Mutating a helical minibinder against the fluoride channel FluC

The starting design was a 65-residue, three-helix minibinder that lay with its first two helices against the bacterial fluoride channel FluC. All structures and binding effects described here were computed, not measured.

Target sequence: MDKWRNLAIGGLMGVAARYLFAGWVYKATGTDFPYGTMAVNLSGCLLVGFFNSLAEVKFLLSPNDRILLMTGFCGAYTTFSTLMLETSNLINDGEMLRAAANFFGSGLLGFLLFRLGACLGTAI

Starting design: SLYLLFARAFLAMVEETPPPEVVDAAGEFAEIVAADEDDPEIREVLRRLQARVREKIEERERRAQ

Predicted structure:
């Protein structure tokens, strides 16, 4: 019961944070390229790397904290399906180079930010 | 605690001009946490959050009329 409660709590914050942050980015950049989704996914990779180190290296997160922060929040905050949808939309619009930048850029930068986040979590 | 952190974060989100979806998420969060929470500091923040959520929902309903 506590696990489902914490999953829902983390998920609600994750959805809200994604909605607001992506919205702020789109307001600043326009919607010609999906910068909002990319910003959310990249920042989520940083956060999950950080939380992973807190949990697995520093042992600072209880099981409920892991469920709330990692499974709930980060799970709802990032969105792989929207990344795929937006990449497909760019392809359908004939924007092949931008589609490749969105897909492979998010993958490469996402992984590098995960590793950076993990380093930061280990350092504290 | 994380409950207090998230309650304060939702309160900050609904104090601005939030999207309706954020207001709805904040309301659901407050109901879930308030059902089991005894910490008076958390309960006070949740009470303020629920009041702001109610105000935003009432404002939205008035505009729909």

The site was helical and mostly hydrophobic. On binder helix 1, L2, Y3 and F6 gathered around target L68, while F10 and M13 lay along the stretch from target L12 to L20. Binder P19 and E21 met target Y19. Further along helix 2, F29, I32 and V33 covered target I9, and D36 formed a salt bridge with target R5.

1. P18D changed a binder loop residue that had no stable contact with the target. Binding was predicted to improve, and this became the running best. D18 made no stable contact either, and neighbouring binder P19 lost its packing against target L20, so the contacts did not explain the gain.

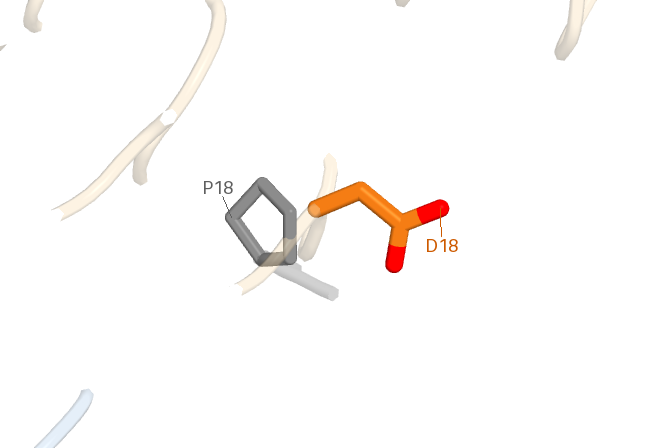
P18D, with no target residue near enough to draw; close-ups show old side chains in gray, new ones in orange and target residues in blue. These views use one predicted model apiece and draw its polar contacts as dashes; the text counts only contacts that most of the models share.

2. I32P replaced a helix 2 residue that rested against target R5 and I9. If this mutation were made, binding would probably be severely compromised. The variant could not be placed on the target with confidence. Proline lacks a backbone NH, so it may have distorted this part of the helix as well as removing the isoleucine's packing.

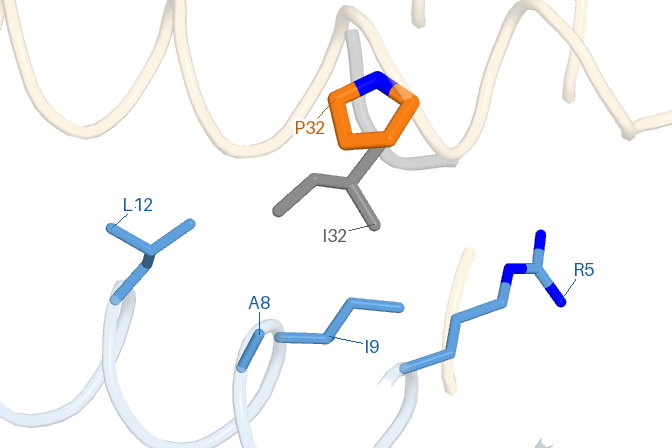
I32P overlaid on the earlier pose, with target R5, A8, I9 and L12.

3. Y3L removed a tyrosine that hydrogen-bonded to target R5 and N6 and packed against target R5, I9 and L68. The mutation was predicted to reduce affinity. L3 touched only target I9. Leucine is shorter and has no hydroxyl, so it probably could not serve both the polar and hydrophobic parts of this patch.

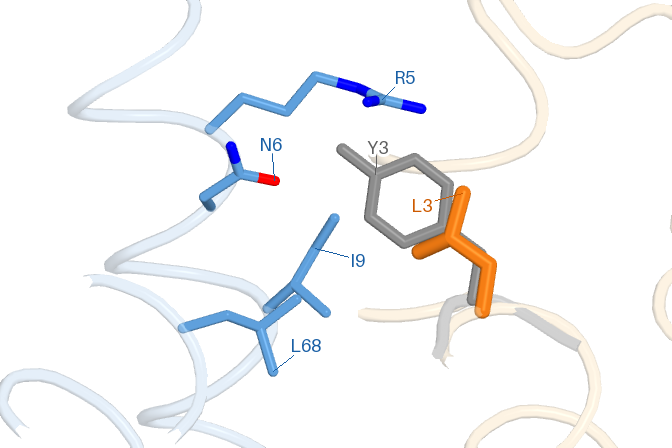
Y3L with target R5, N6, I9 and L68.

4. F6L/T17M changed a phenylalanine lying against target I9, M13 and L68, and a loop threonine touching target L20. Predicted affinity sank far below the running best, and no reliable pose emerged. Shrinking a ring that bridged three hydrophobic residues was a plausible cause, but neither mutation was tried alone.

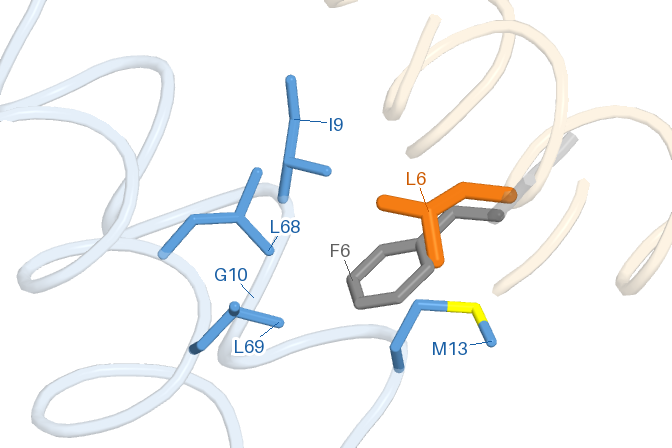
F6L with target I9, G10, M13, L68 and L69.

5. P19E/A25P changed a loop proline that packed against target Y19 and a helix 2 alanine that only grazed target L12 and A16. The variant was predicted to bind much more strongly and became the running best, with P18D retained. E19 both packed against and hydrogen-bonded to target Y19, P25 settled against target L12, and binder M13 gained contact with target A16. Meanwhile, binder E21 lost its hydrogen bond to target Y19, and binder V22 left target L20. The new hydrogen bond and closer packing could both have helped; this design alone could not apportion the credit.

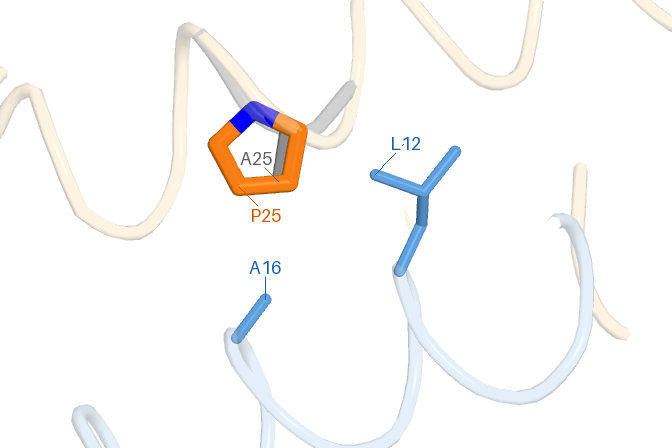
A25P with target L12 and A16.

6. E19M replaced the glutamate that packed against and hydrogen-bonded to target Y19. Versus the running best, this variant was probably the weaker binder. M19 kept the packing but not the hydrogen bond, suggesting that the tyrosine favored a partner able to accept a bond from its hydroxyl.

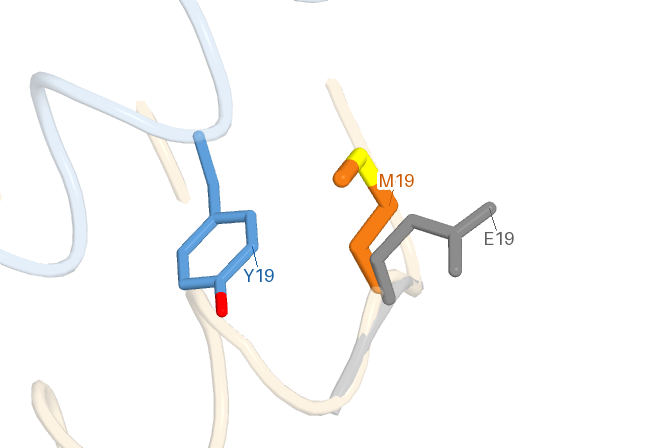
E19M with target Y19.

7. E28A shortened a helix 2 side chain that lay against target L12. Predicted binding was essentially unchanged, and the mutation was not kept. A28 still touched that leucine, so the glutamate's charged end apparently added little.

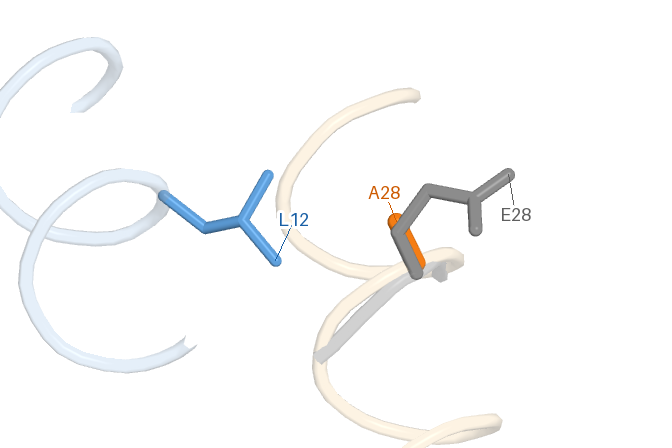
E28A with target L12.

8. E16A/A35E changed one residue on each of binder helices 1 and 2, neither in steady contact with the target. With both mutations, binding would probably stay about the same, and neither was kept. The new side chains also made no lasting contact, which fitted the result.

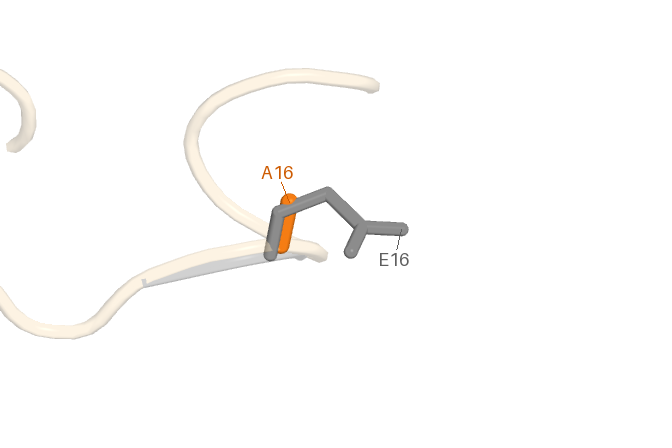
E16A, with no target residue close enough to show.

9. Y3F/F10D changed two aromatics on binder helix 1. Y3 by then hydrogen-bonded to target N6 and packed against target I9 and L68, while F10 covered target L12, M13 and A16. The pair was predicted to reduce affinity sharply, and the model found no dependable pose. Burying aspartate against a greasy surface would be costly, and phenylalanine lacks tyrosine's hydroxyl, but the two effects could not be separated.

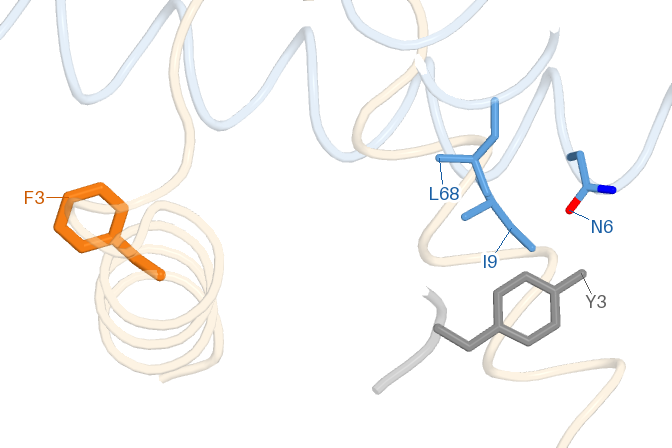
Y3F superimposed on the earlier pose, with target N6, I9 and L68.

10. Y3H/E21V replaced the same tyrosine, with its contacts to target N6, I9 and L68, and a glutamate resting on target Y19. Affinity probably fell far below the running best. The binder's placement was again uncertain. Histidine may have lacked tyrosine's reach and hydrophobic surface, in line with Y3L, though E21V could also have been responsible.

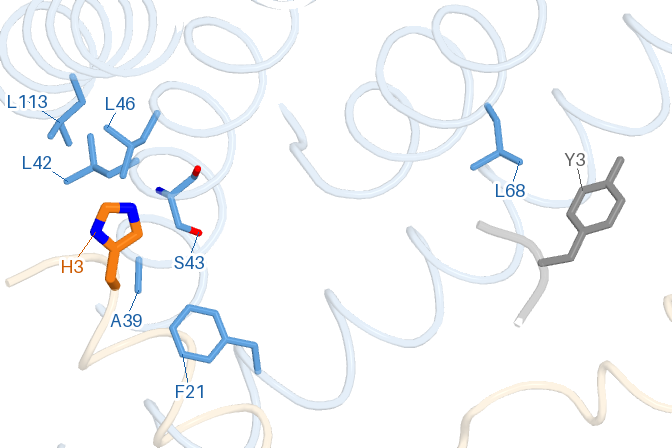
Y3H overlaid on the earlier pose, with target residues including F21, L42, L46 and L68.

11. E19P restored the original proline in place of the glutamate hydrogen-bonded to target Y19, leaving D18 and P25 intact. The variant was predicted to bind less strongly than the running best. P19 packed against the tyrosine without a hydrogen bond, binder V22 regained target L20, and binder M13 lost target A16. This isolated a benefit from E19, and together with E19M it pointed to the hydrogen bond as the likely reason.

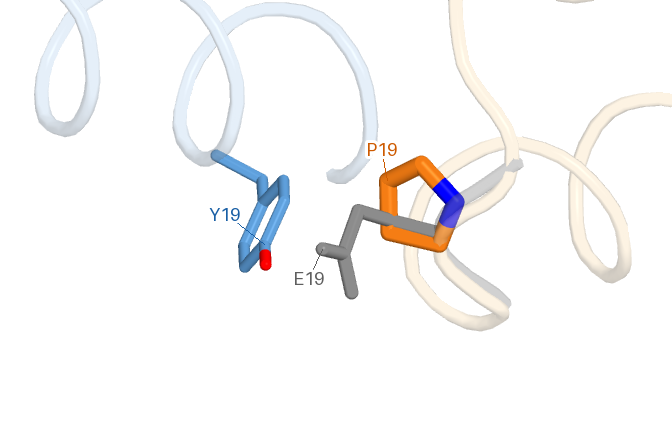
E19P with target Y19.

12. E28A/E31A removed two helix 2 glutamates, the first touching target L12 and the second without a stable contact. This was probably about as good a binder as the running best, which stayed in place. A28 kept the leucine contact and A31 made none, so neither charge seemed necessary.

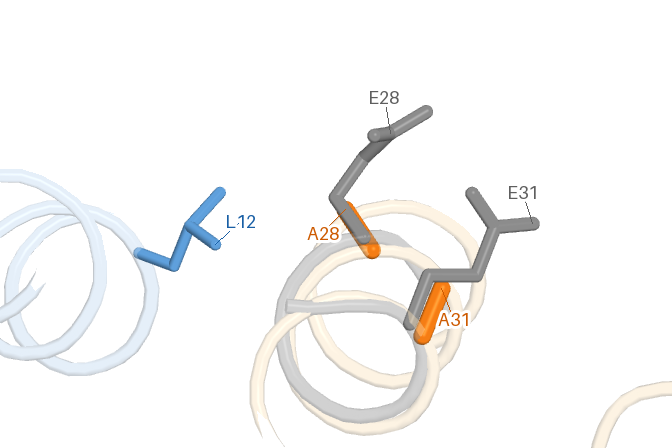
E28A/E31A with target L12.

13. E16A was tried alone, at a helix 1 position with no lasting target contact. Modelled binding hardly changed, and the mutation was not carried forward. A16 also stayed clear of the target, consistent with a position outside the interface.

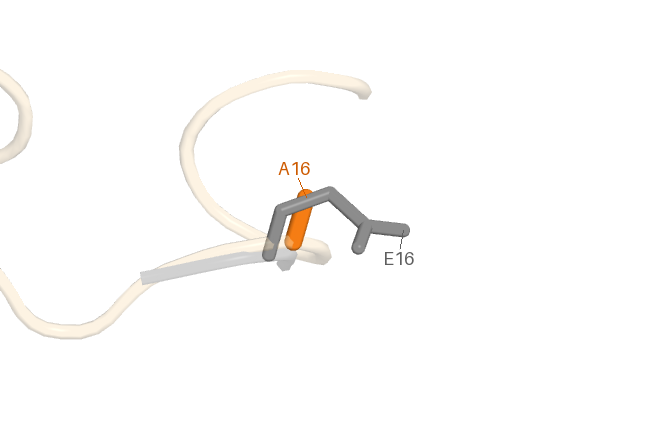
E16A, without any target residue in drawing range.

14. A51E added a charge on binder helix 3, where the alanine had no steady contact with the target. Binding would probably be left much as it was, and the mutation was not kept. E51 made no contact either, as expected on a helix that lay outside the interface.

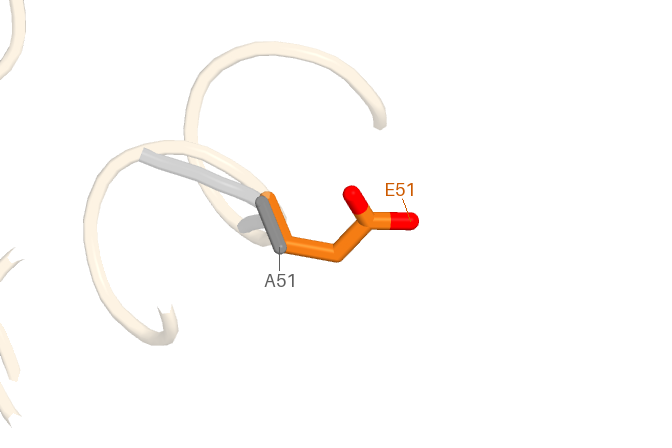
A51E, with no target residue near enough to appear.

15. A35E was tried alone, replacing a helix 2 alanine that had no stable target contact. It was predicted to be roughly affinity-neutral and was not adopted. This time E35 formed a salt bridge with target R5, which it had not done in design 8. The pairing may have been too loose or too exposed to water to contribute much.

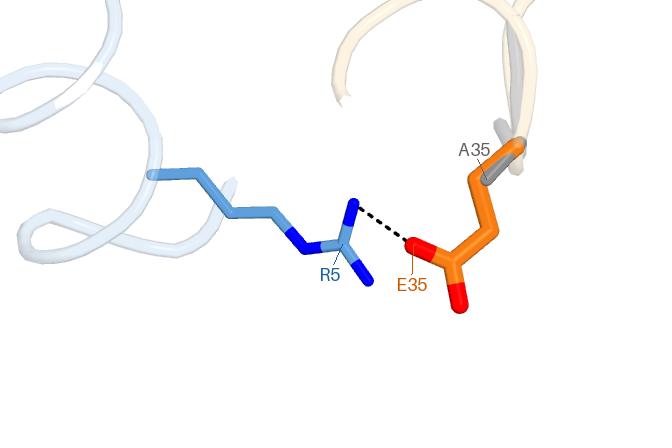
A35E with target R5.

16. E28G removed the side chain that lay against target L12. Affinity probably stayed about level with the running best, so E28 remained. G28 only brushed the leucine, suggesting that even the packing at this position mattered little.

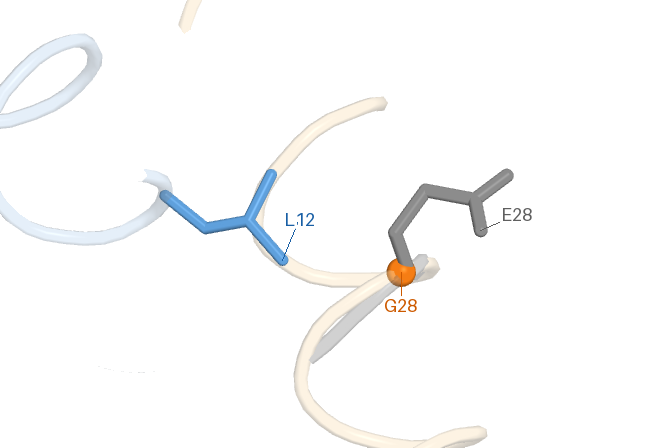
E28G with target L12.

17. E28A/R48E combined shortening the glutamate beside target L12 with reversing a helix 3 charge that had no steady target contact. The variant was predicted to bind about as strongly as the running best and did not replace it. A28 again touched the leucine, while E48 stayed off the target, apparently leaving the interface much the same.

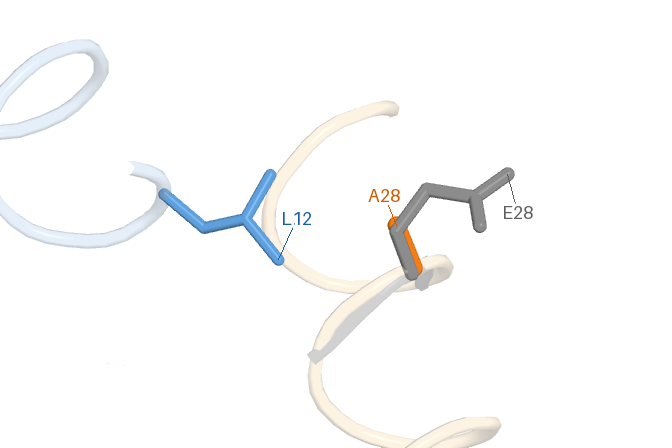
E28A with target L12.

The best design overall was design 5, carrying P18D/P19E/A25P. It had a confidently modelled interface and was predicted to bind much more strongly than the start.

Final design: SLYLLFARAFLAMVEETDEPEVVDPAGEFAEIVAADEDDPEIREVLRRLQARVREKIEERERRAQ

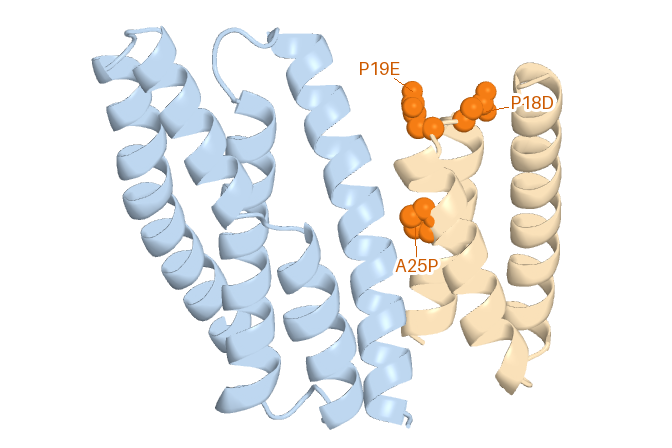
The final complex, with the target in pale blue, the binder in pale orange and side chains that differ from the start as orange spheres.

For this target, the predictions favored hydrophobic cover along target I9, L12, M13, A16, L20 and L68, with hydrogen bonds at the edges. Binder L2, F6, F10, M13, F29, I32 and V33 supplied most of that cover, although only I32 was mutated alone. The clearest preferences were tyrosine at binder position 3, bonding to target N6 while packing on target I9 and L68, and glutamate at binder position 19, bonding to target Y19. Binder D18 helped for reasons the contacts did not reveal, and P25 packed on target L12 as part of a favorable pair.

The predictions argued against proline at binder position 32 and against trading Y3 or E19 for purely hydrophobic side chains. Shrinking F6 or charging F10 also looked risky, though that evidence came from double mutants. Binder positions 16, 28, 31, 35, 48 and 51 tolerated the changes tried, and an added salt bridge to target R5 brought no clear predicted gain.